A phenylalanine, flanked in its loop by an asparagine and an arginine, was the most distinctive residue of the site on the target, a DUF1456 family protein from Shewanellaceae. The binder was a nanobody, numbered here sequentially along its chain rather than by an antibody scheme. All structures and binding effects were computed, and however plausible, none was measured.

Target sequence: MTNNDILRRLRFALNIHDSKMIRMFARVHREMEPELLLALMKKEDEEDYRPCDNRTLCQFLDALIIEKRGMKPGAGVPQPTNELNNNIILKKIRIALQYKEEDFIEMLALANFRLSKSELSALFRNPDQKNYRYCGDQVMRNFLKGLSIKLRGK

Starting nanobody: QVQLVESGGGLVQAGGSLRLSCAASGRTSSINATAWFRQAPGKEREFVAAVSWDGGTYYADSVKGRFTISRDNAKNTVFLQMNSLKPEDTAVYYCAAGSFLGLSRNSDNYTYWGQGTQVTVSS

Predicted complex (target, then binder):
């Protein structure tokens, strides 16, 4: 599962059109060219595909947090990182949507996927903790599918 | 690589019982989810039951209360105890396994598959 897949699925579930995507990137000091945005929405086997790097996906997720939650007074735009994995992506989505563990379990269940509360909790722990578990692509894919079903009916 | 071998299928009268086994070999430490699917002639493959490495279970509504999935970690074997069998349970039963966390009803999530074992329930 690529960063492009995550970006496409997330914007689809949240029904974010291209013009709003560009405005959201601008809020995190990223001038997104319309042609680049279209290339980022391509699948790997499509012409004009451009891989979405971790910095770009991080910028989108941070822009989404600002869009959904606003900025704290006096806070600056977060600096994007190159260190991005499915655990960090889920954490940023959780913050943006203000989801609790029950909401994640509900989204997964809509996609016919069962995850226990303890398994989900392990995904959100700090990587240094002994009960930390990596979030696999199956969990991410099924969460985004469930989110799409919940918010779009599909 | 992981190889899965089903056994325990056969012919049984309605109301009877069978116990299926799925023996795993190879890099079995990577397995976190093991499931049974079944396919009757002319029908789509359907989910039956799954068990996680930590003992959590997931059942199709049509088998809940009649079937029990369990695992023996020492032998890398997963069992499906099928009680109160009905003619509608007649199918080829497939064992499937994956390395992902959690349990899925969707066959596309499972990487490794057995060859299947025939279960026939006569009226």
């Amino acid at each position: 599962m690529t960063n492009n897949d995550i970006l496409r699925r997330l914007r689809f579930a949240l029904n974010i059109h291209d013009s709003k995507m560009i405005r959201m990137f601008a809020r995190v000091h990223r001038e997104m060219e319309p042609e680049l945005l279209l290339a980022l929405m391509k699948k790997e086997d499509e012409e004009d595909y451009r891989p979405c790097d971790n910095r770009t996906l991080c910028q989108f997720l941070d822009a989404l947090i600002i869009e959904k939650r606003g900025m704290k007074p006096g806070a600056g735009v977060p600096q994007p990182t190159n260190e991005l994995n499915n655990n960090i992506i889920l954490k940023k989505i959780r913050i943006a949507l203000q989801y609790k563990e029950e909401d994640f379990i509900e989204m997964l269940a809509l996609a016919n996927f069962r995850l226990s509360k303890s398994e989900l909790s392990a995904l959100f722990r700090n990587p240094d903790q002994k009960n930390y578990r990596y979030c696999g692509d199956q969990v991410m894919r099924n969460f985004l599918k469930g989110l799409s079903i919940k918010l779009r009916g599909k | 690589q992981v190889q899965l071998v089903e056994s325990g299928g056969g012919l049984v009268q309605a109301g009877g019982s069978l116990r299926l086994s799925c023996a795993a070999s190879g890099r079995t430490s990577s397995i976190n989810a093991t499931a049974w699917f079944r396919q009757a002639p002319g029908k789509e493959r359907e989910f039956v039951a799954a068990v996680s490495w930590d003992g959590g279970t997931y059942y199709a509504d049509s088998v809940k209360g009649r079937f029990t999935i369990s695992r023996d970690n020492a032998k890398n074997t997963v069992f499906l105890q099928m009680n109160s069998l009905k003619p509608e349970d007649t199918a080829v039963y497939y064992c499937a396994a994956g390395s992902f966390l959690g349990l899925s009803r969707n066959s596309d999530n499972y990487t490794y598959w057995g060859q299947g074992t025939q279960v026939t329930v006569s009226s």

At the start, the binder's CDR3 ran along the target loop from Asn112 to Leu115, forming backbone hydrogen bonds with it and reaching the helical residues Glu119, Leu123 and Gln138. CDR2 touched the target's Arg114 and Arg133. Each candidate was made from the current lead, the best design up to then, and compared with it.

## Candidate 1

Changing Tyr58 to Trp in CDR2 and Asn109 to Ile in CDR3 was predicted to stabilize the complex greatly. Tyr58 had rested against the target's Arg114, whereas the larger indole also covered Asn112 and Phe113. Ile109 kept the contact with target Gln138 and added Phe113, while binder Ser104 gained a hydrogen bond to the Asn112 backbone. Burying more of the phenylalanine probably helped, though neither replacement could be credited alone. Both were carried forward.

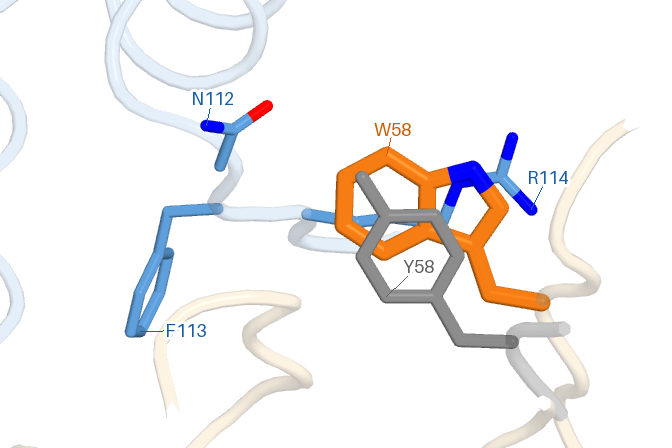
Tyr58 to Trp beside Asn112, Phe113 and Arg114, with the old side chain gray, the new one orange and target residues blue. These views use one predicted model apiece and draw its polar contacts as dashes; a bond that most other predictions lack is treated as absent in the text.

## Candidate 2

With Leu101 to Asn in CDR3, the modelled interface deteriorated. Leucine had packed against the target's Leu115 and Glu119, but asparagine only grazed Phe113, Leu115, Arg133 and Val139. A polar amide seemed a poor fit for this largely hydrophobic patch, and Leu101 stayed.

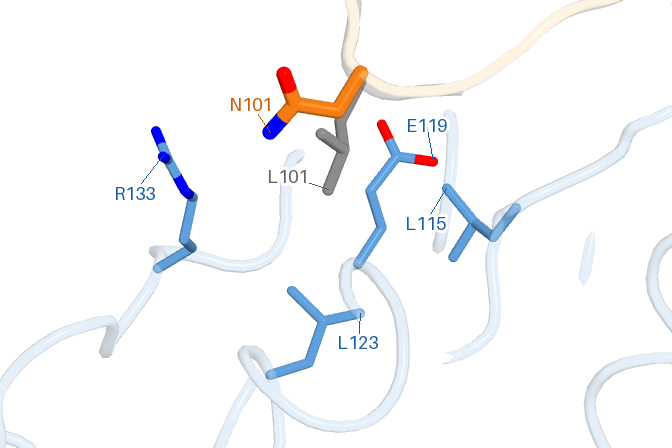
Leu101 to Asn among target Leu115, Glu119, Leu123 and Arg133.

## Candidate 3

Trp58 to Val in CDR2, together with Leu103 to Ile in CDR3, was predicted to bind far worse. No reliable bound arrangement emerged, so the new contacts could not be read. In the current lead, Trp58 spanned target Asn112 to Arg114, and Leu103 paired its backbone with that of Arg114. Valine was probably too small to cover the same surface, but this candidate could not separate the two replacements.

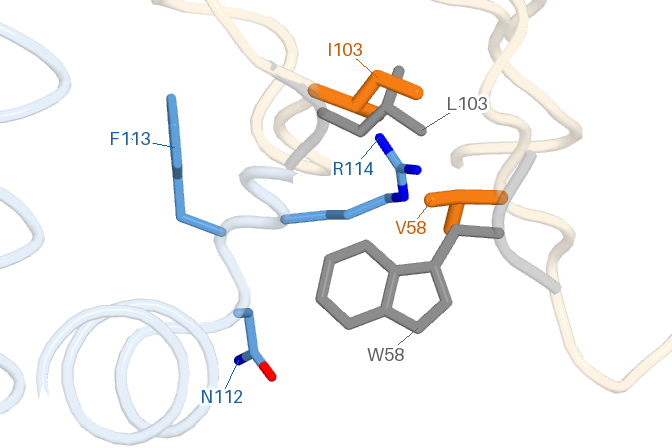
Trp58 to Val and Leu103 to Ile, with target Asn112, Phe113 and Arg114.

## Candidate 4

Gly102 to Asn in CDR3 was predicted to be very harmful, and the nanobody could no longer be placed with confidence. The glycine had sat close to target Phe113, Arg114, Leu115 and Glu119 while making little contact. There may have been no room for a side chain, or the loop may have needed a backbone shape that glycine adopts easily.

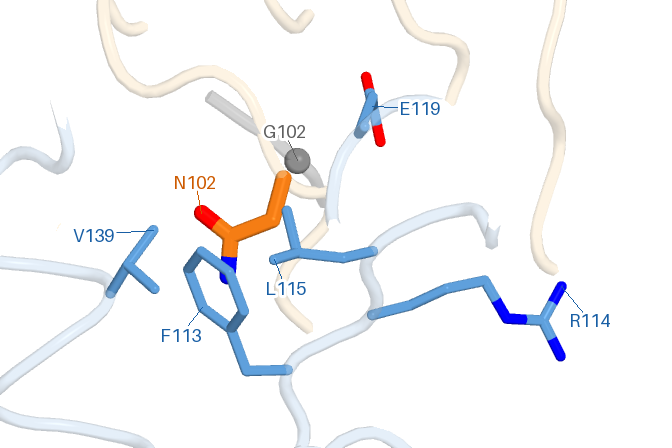
Gly102 to Asn, laid onto the earlier design's pose near target Phe113, Arg114, Leu115, Glu119 and Val139.

## Candidate 5

Leu103 to Gly made the modelled interaction much weaker and left no dependable binding geometry. Leu103 had bonded to target Arg114 through its backbone, which glycine could in principle also do. The side chain may therefore have mattered by holding CDR3 in shape, since glycine makes a loop more flexible.

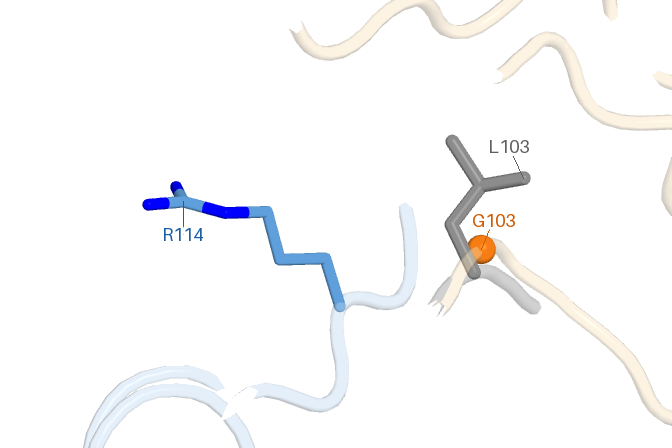
Leu103 to Gly next to target Arg114.

## Candidate 6

Leu103 to Ile, this time alone, was predicted to bind better. The backbone bond to target Arg114 survived, and isoleucine now packed against that residue too. Binder Asp54 also gained a hydrogen bond to target Ser116 and contact with Glu119. A side chain branched near the backbone favors an extended conformation, which may have suited this pairing. The candidate became the current lead, and its result pointed to Val58 as the likelier problem in candidate 3.

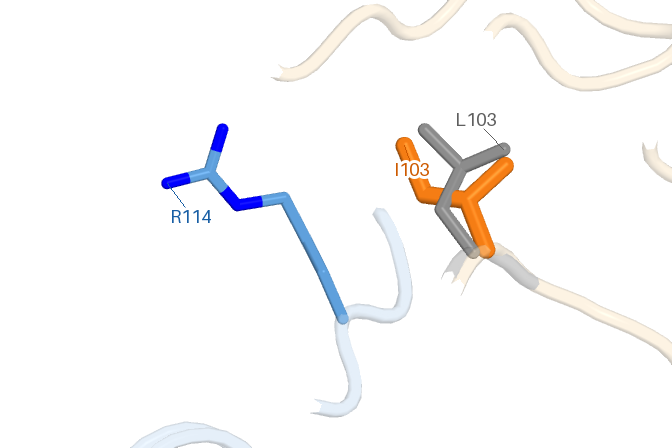
Leu103 to Ile next to target Arg114.

## Candidate 7

Combining Trp58 to Val with Arg105 to Pro in CDR3 was predicted to destabilize the complex severely. Valine touched only target Arg114, giving up Asn112 and Phe113. Proline still lay against Asn112 but lost the backbone hydrogen bond to it, consistent with its lack of an amide hydrogen. Binder Phe100 and Leu101 also lost contact with target Phe113 and Leu115, respectively. New contacts, including a hydrogen bond from binder Trp53 to target Glu119, evidently did not compensate. Either replacement could have driven the decline.

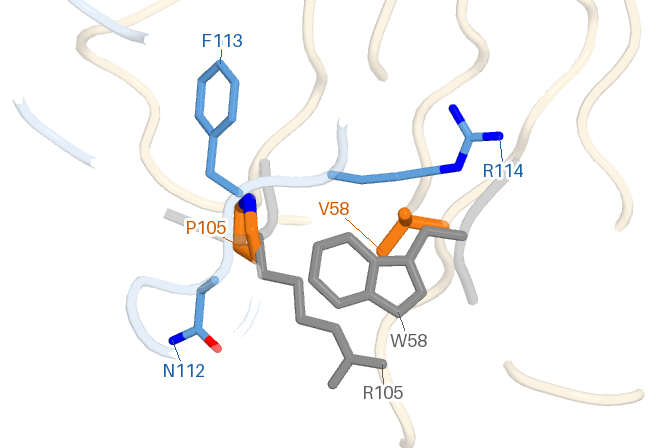
Trp58 to Val and Arg105 to Pro along target Asn112, Phe113 and Arg114.

## Candidate 8

Trp53 to Ile in CDR2 was predicted to be helpful. Although the tryptophan had touched target Arg133 in the starting design, it had no persistent contact in the current lead, and isoleucine made none either. Binder Asp54 even lost its hydrogen bond to target Ser116. The contacts did not explain the gain, but Ile53 was carried forward.

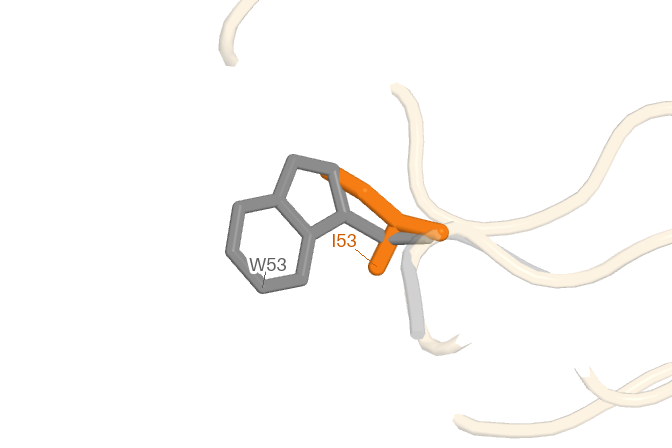
Trp53 to Ile, with no target residue close enough to be drawn.

## Candidate 9

The modelled interaction got weaker with Ile103 to Leu and Asn106 to Arg, both in CDR3. Leucine kept the backbone bond to target Arg114 but lost the packing, and binder Asp54 no longer lay against target Glu119. Arg106 preserved asparagine's hydrogen bond to the target's Ala111 backbone, touched Asn112 and bonded to Asn142, but brought a positive charge near Lys145. Repulsion may have contributed, although undoing the favorable Ile103 could have been enough.

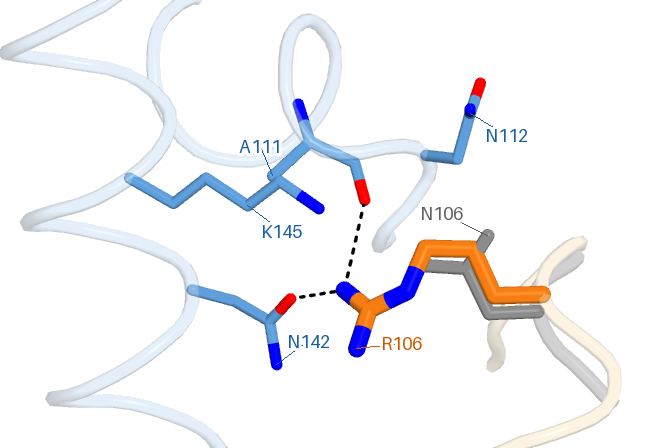
Asn106 to Arg near target Ala111, Asn112, Asn142 and Lys145.

## Candidate 10

Asn106 to Glu was predicted to be harmless, though no improvement. Glutamate exchanged the hydrogen bond to the target's Ala111 backbone for a hydrogen bond and packing with Asn112. One polar attachment apparently served about as well as another, and the current lead kept Asn106.

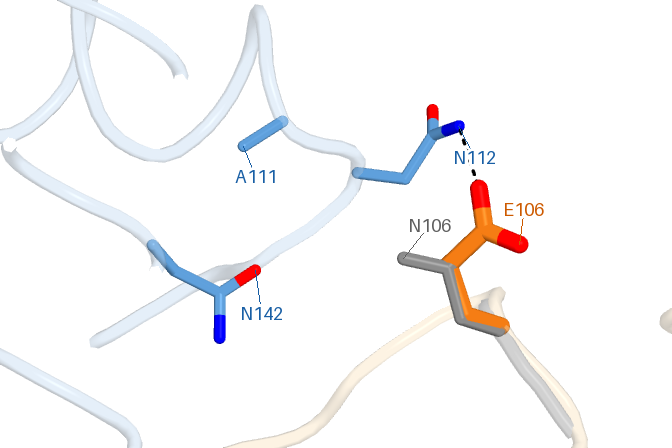
Asn106 to Glu near target Ala111, Asn112 and Asn142.

## Candidate 11

Arg105 to Tyr left the modelled interface about as good as before. Tyrosine retained the backbone bond and packing with target Asn112 and also reached Arg114. In CDR2, Trp58 shifted from target Asn112 and Phe113 to Leu115 and Ser116, Thr57 lost a backbone hydrogen bond to Arg114, and Asp54 gained one to Glu119. Gains and losses seemed to cancel, so Arg105 remained.

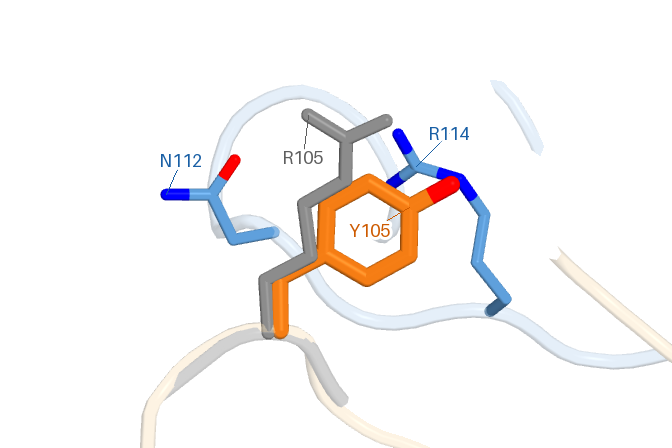
Arg105 to Tyr beside target Asn112 and Arg114.

## Candidate 12

Predicted binding was essentially unchanged by Ser52 to Gly in CDR2. Serine had only brushed target Glu119, and glycine had no lasting contact. Binder Asp54 regained its hydrogen bond to target Ser116 and binder Leu101 touched target Arg133, without net benefit. The hydroxyl appeared dispensable, but the replacement was not adopted.

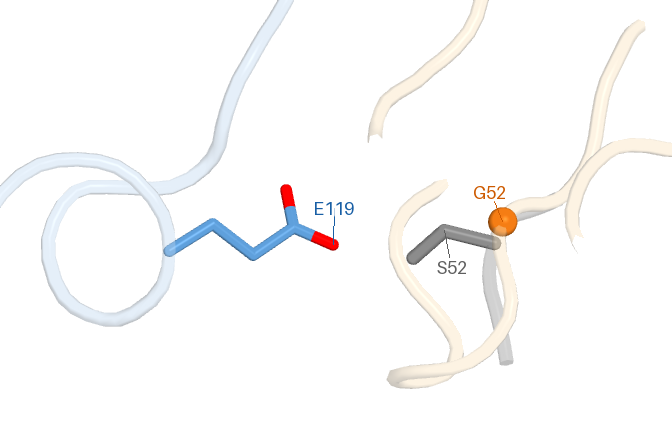
Ser52 to Gly near target Glu119.

## Candidate 13

Gly102 to Met with Arg105 to His, both in CDR3, was predicted to bind far worse. No trustworthy complex was obtained. Methionine put a long side chain where glycine had lain close to target Phe113 through Leu115, while histidine could in principle have kept the backbone bond to Asn112. Since position 102 had already rejected asparagine and position 105 had tolerated tyrosine, methionine was the likelier cause, though it was not tested alone.

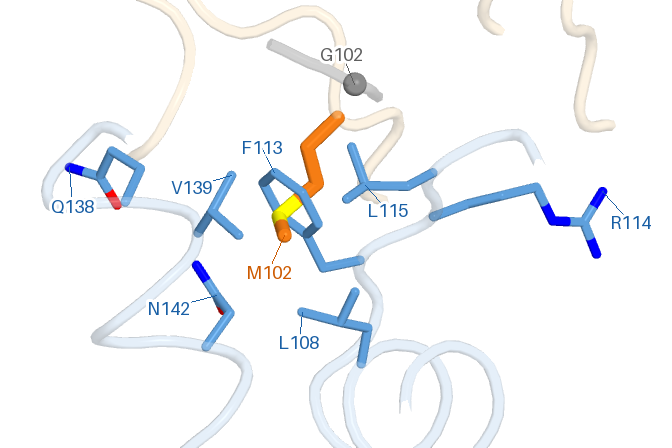
Gly102 to Met, laid onto the earlier design's pose among target residues including Phe113, Leu115, Gln138, Val139 and Asn142.

## Candidate 14

The modelled interface deteriorated sharply with Ser104 to Asp and Arg105 to Trp in CDR3, and the nanobody's placement became uncertain. Ser104 had bonded to the target's Asn112 backbone while tucked against Phe113. Aspartate would bring a charge beside that ring and normally cannot donate a hydrogen bond as serine does. Tryptophan's bulk may also have disturbed the pairing of position 105 with Asn112, and the two effects could not be separated.

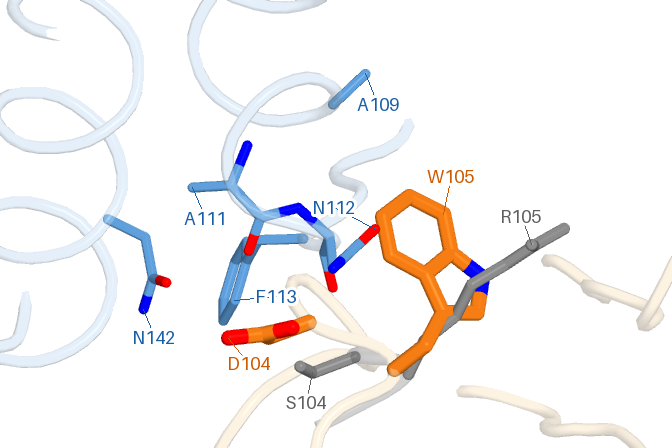
Ser104 to Asp and Arg105 to Trp, laid onto the earlier design's pose near target Ala111, Asn112, Phe113 and Asn142.

## Candidate 15

Ser52 to Tyr was predicted to destabilize the complex. The ring packed against target Glu119, which serine had hardly reached, but binder Asp54 and Leu101 both lost their contacts with that glutamate, and Leu101 also left target Leu115. Given that glycine was tolerated here, the bulky ring probably displaced more useful neighbors.

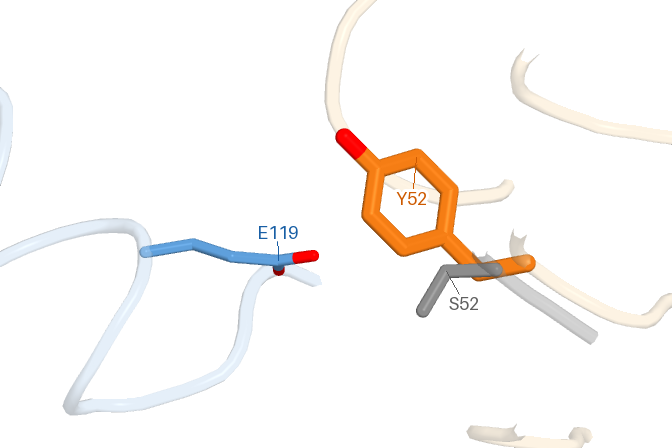
Ser52 to Tyr against target Glu119.

## What the predictions favored

The best design overall was candidate 8, carrying Trp53 to Ile, Tyr58 to Trp, Leu103 to Ile and Asn109 to Ile. It was predicted to bind far better than the starting nanobody, with a confidently modelled interface.

Final nanobody: QVQLVESGGGLVQAGGSLRLSCAASGRTSSINATAWFRQAPGKEREFVAAVSIDGGTWYADSVKGRFTISRDNAKNTVFLQMNSLKPEDTAVYYCAAGSFLGISRNSDIYTYWGQGTQVTVSS

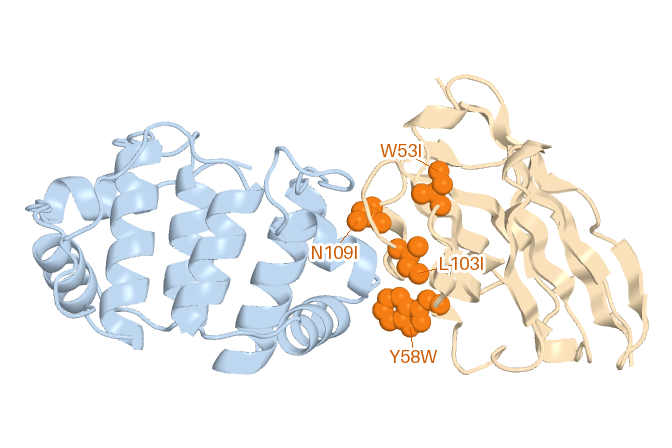
The whole final complex, with the target pale blue, the binder pale orange and side chains that differ from the start as orange spheres.

The predictions favored a binder that paired with the backbone of the target's Asn112 to Arg114 loop and surrounded Phe113 with nonpolar surface. Binder positions 103 and 105 supplied the pairing, with isoleucine preferred at 103 and either arginine or tyrosine acceptable at 105. A large aromatic at 58, together with Phe100, Ser104 and Ile109, covered the phenylalanine, and Leu101 gave hydrophobic contact with target Leu115 and Leu123.

Around this core, the models accepted asparagine or glutamate at binder position 106 and a small residue at 52, and preferred isoleucine to tryptophan at 53. Binder Asp54, never varied, formed a salt bridge with target Arg133 despite lying near the like charge of Glu119.

The predictions argued against a side chain at binder position 102, glycine at 103, a polar amide at 101 and bulk at 52. Valine at 58, aspartate at 104 and proline at 105 were also suspect, although each appeared only alongside another replacement.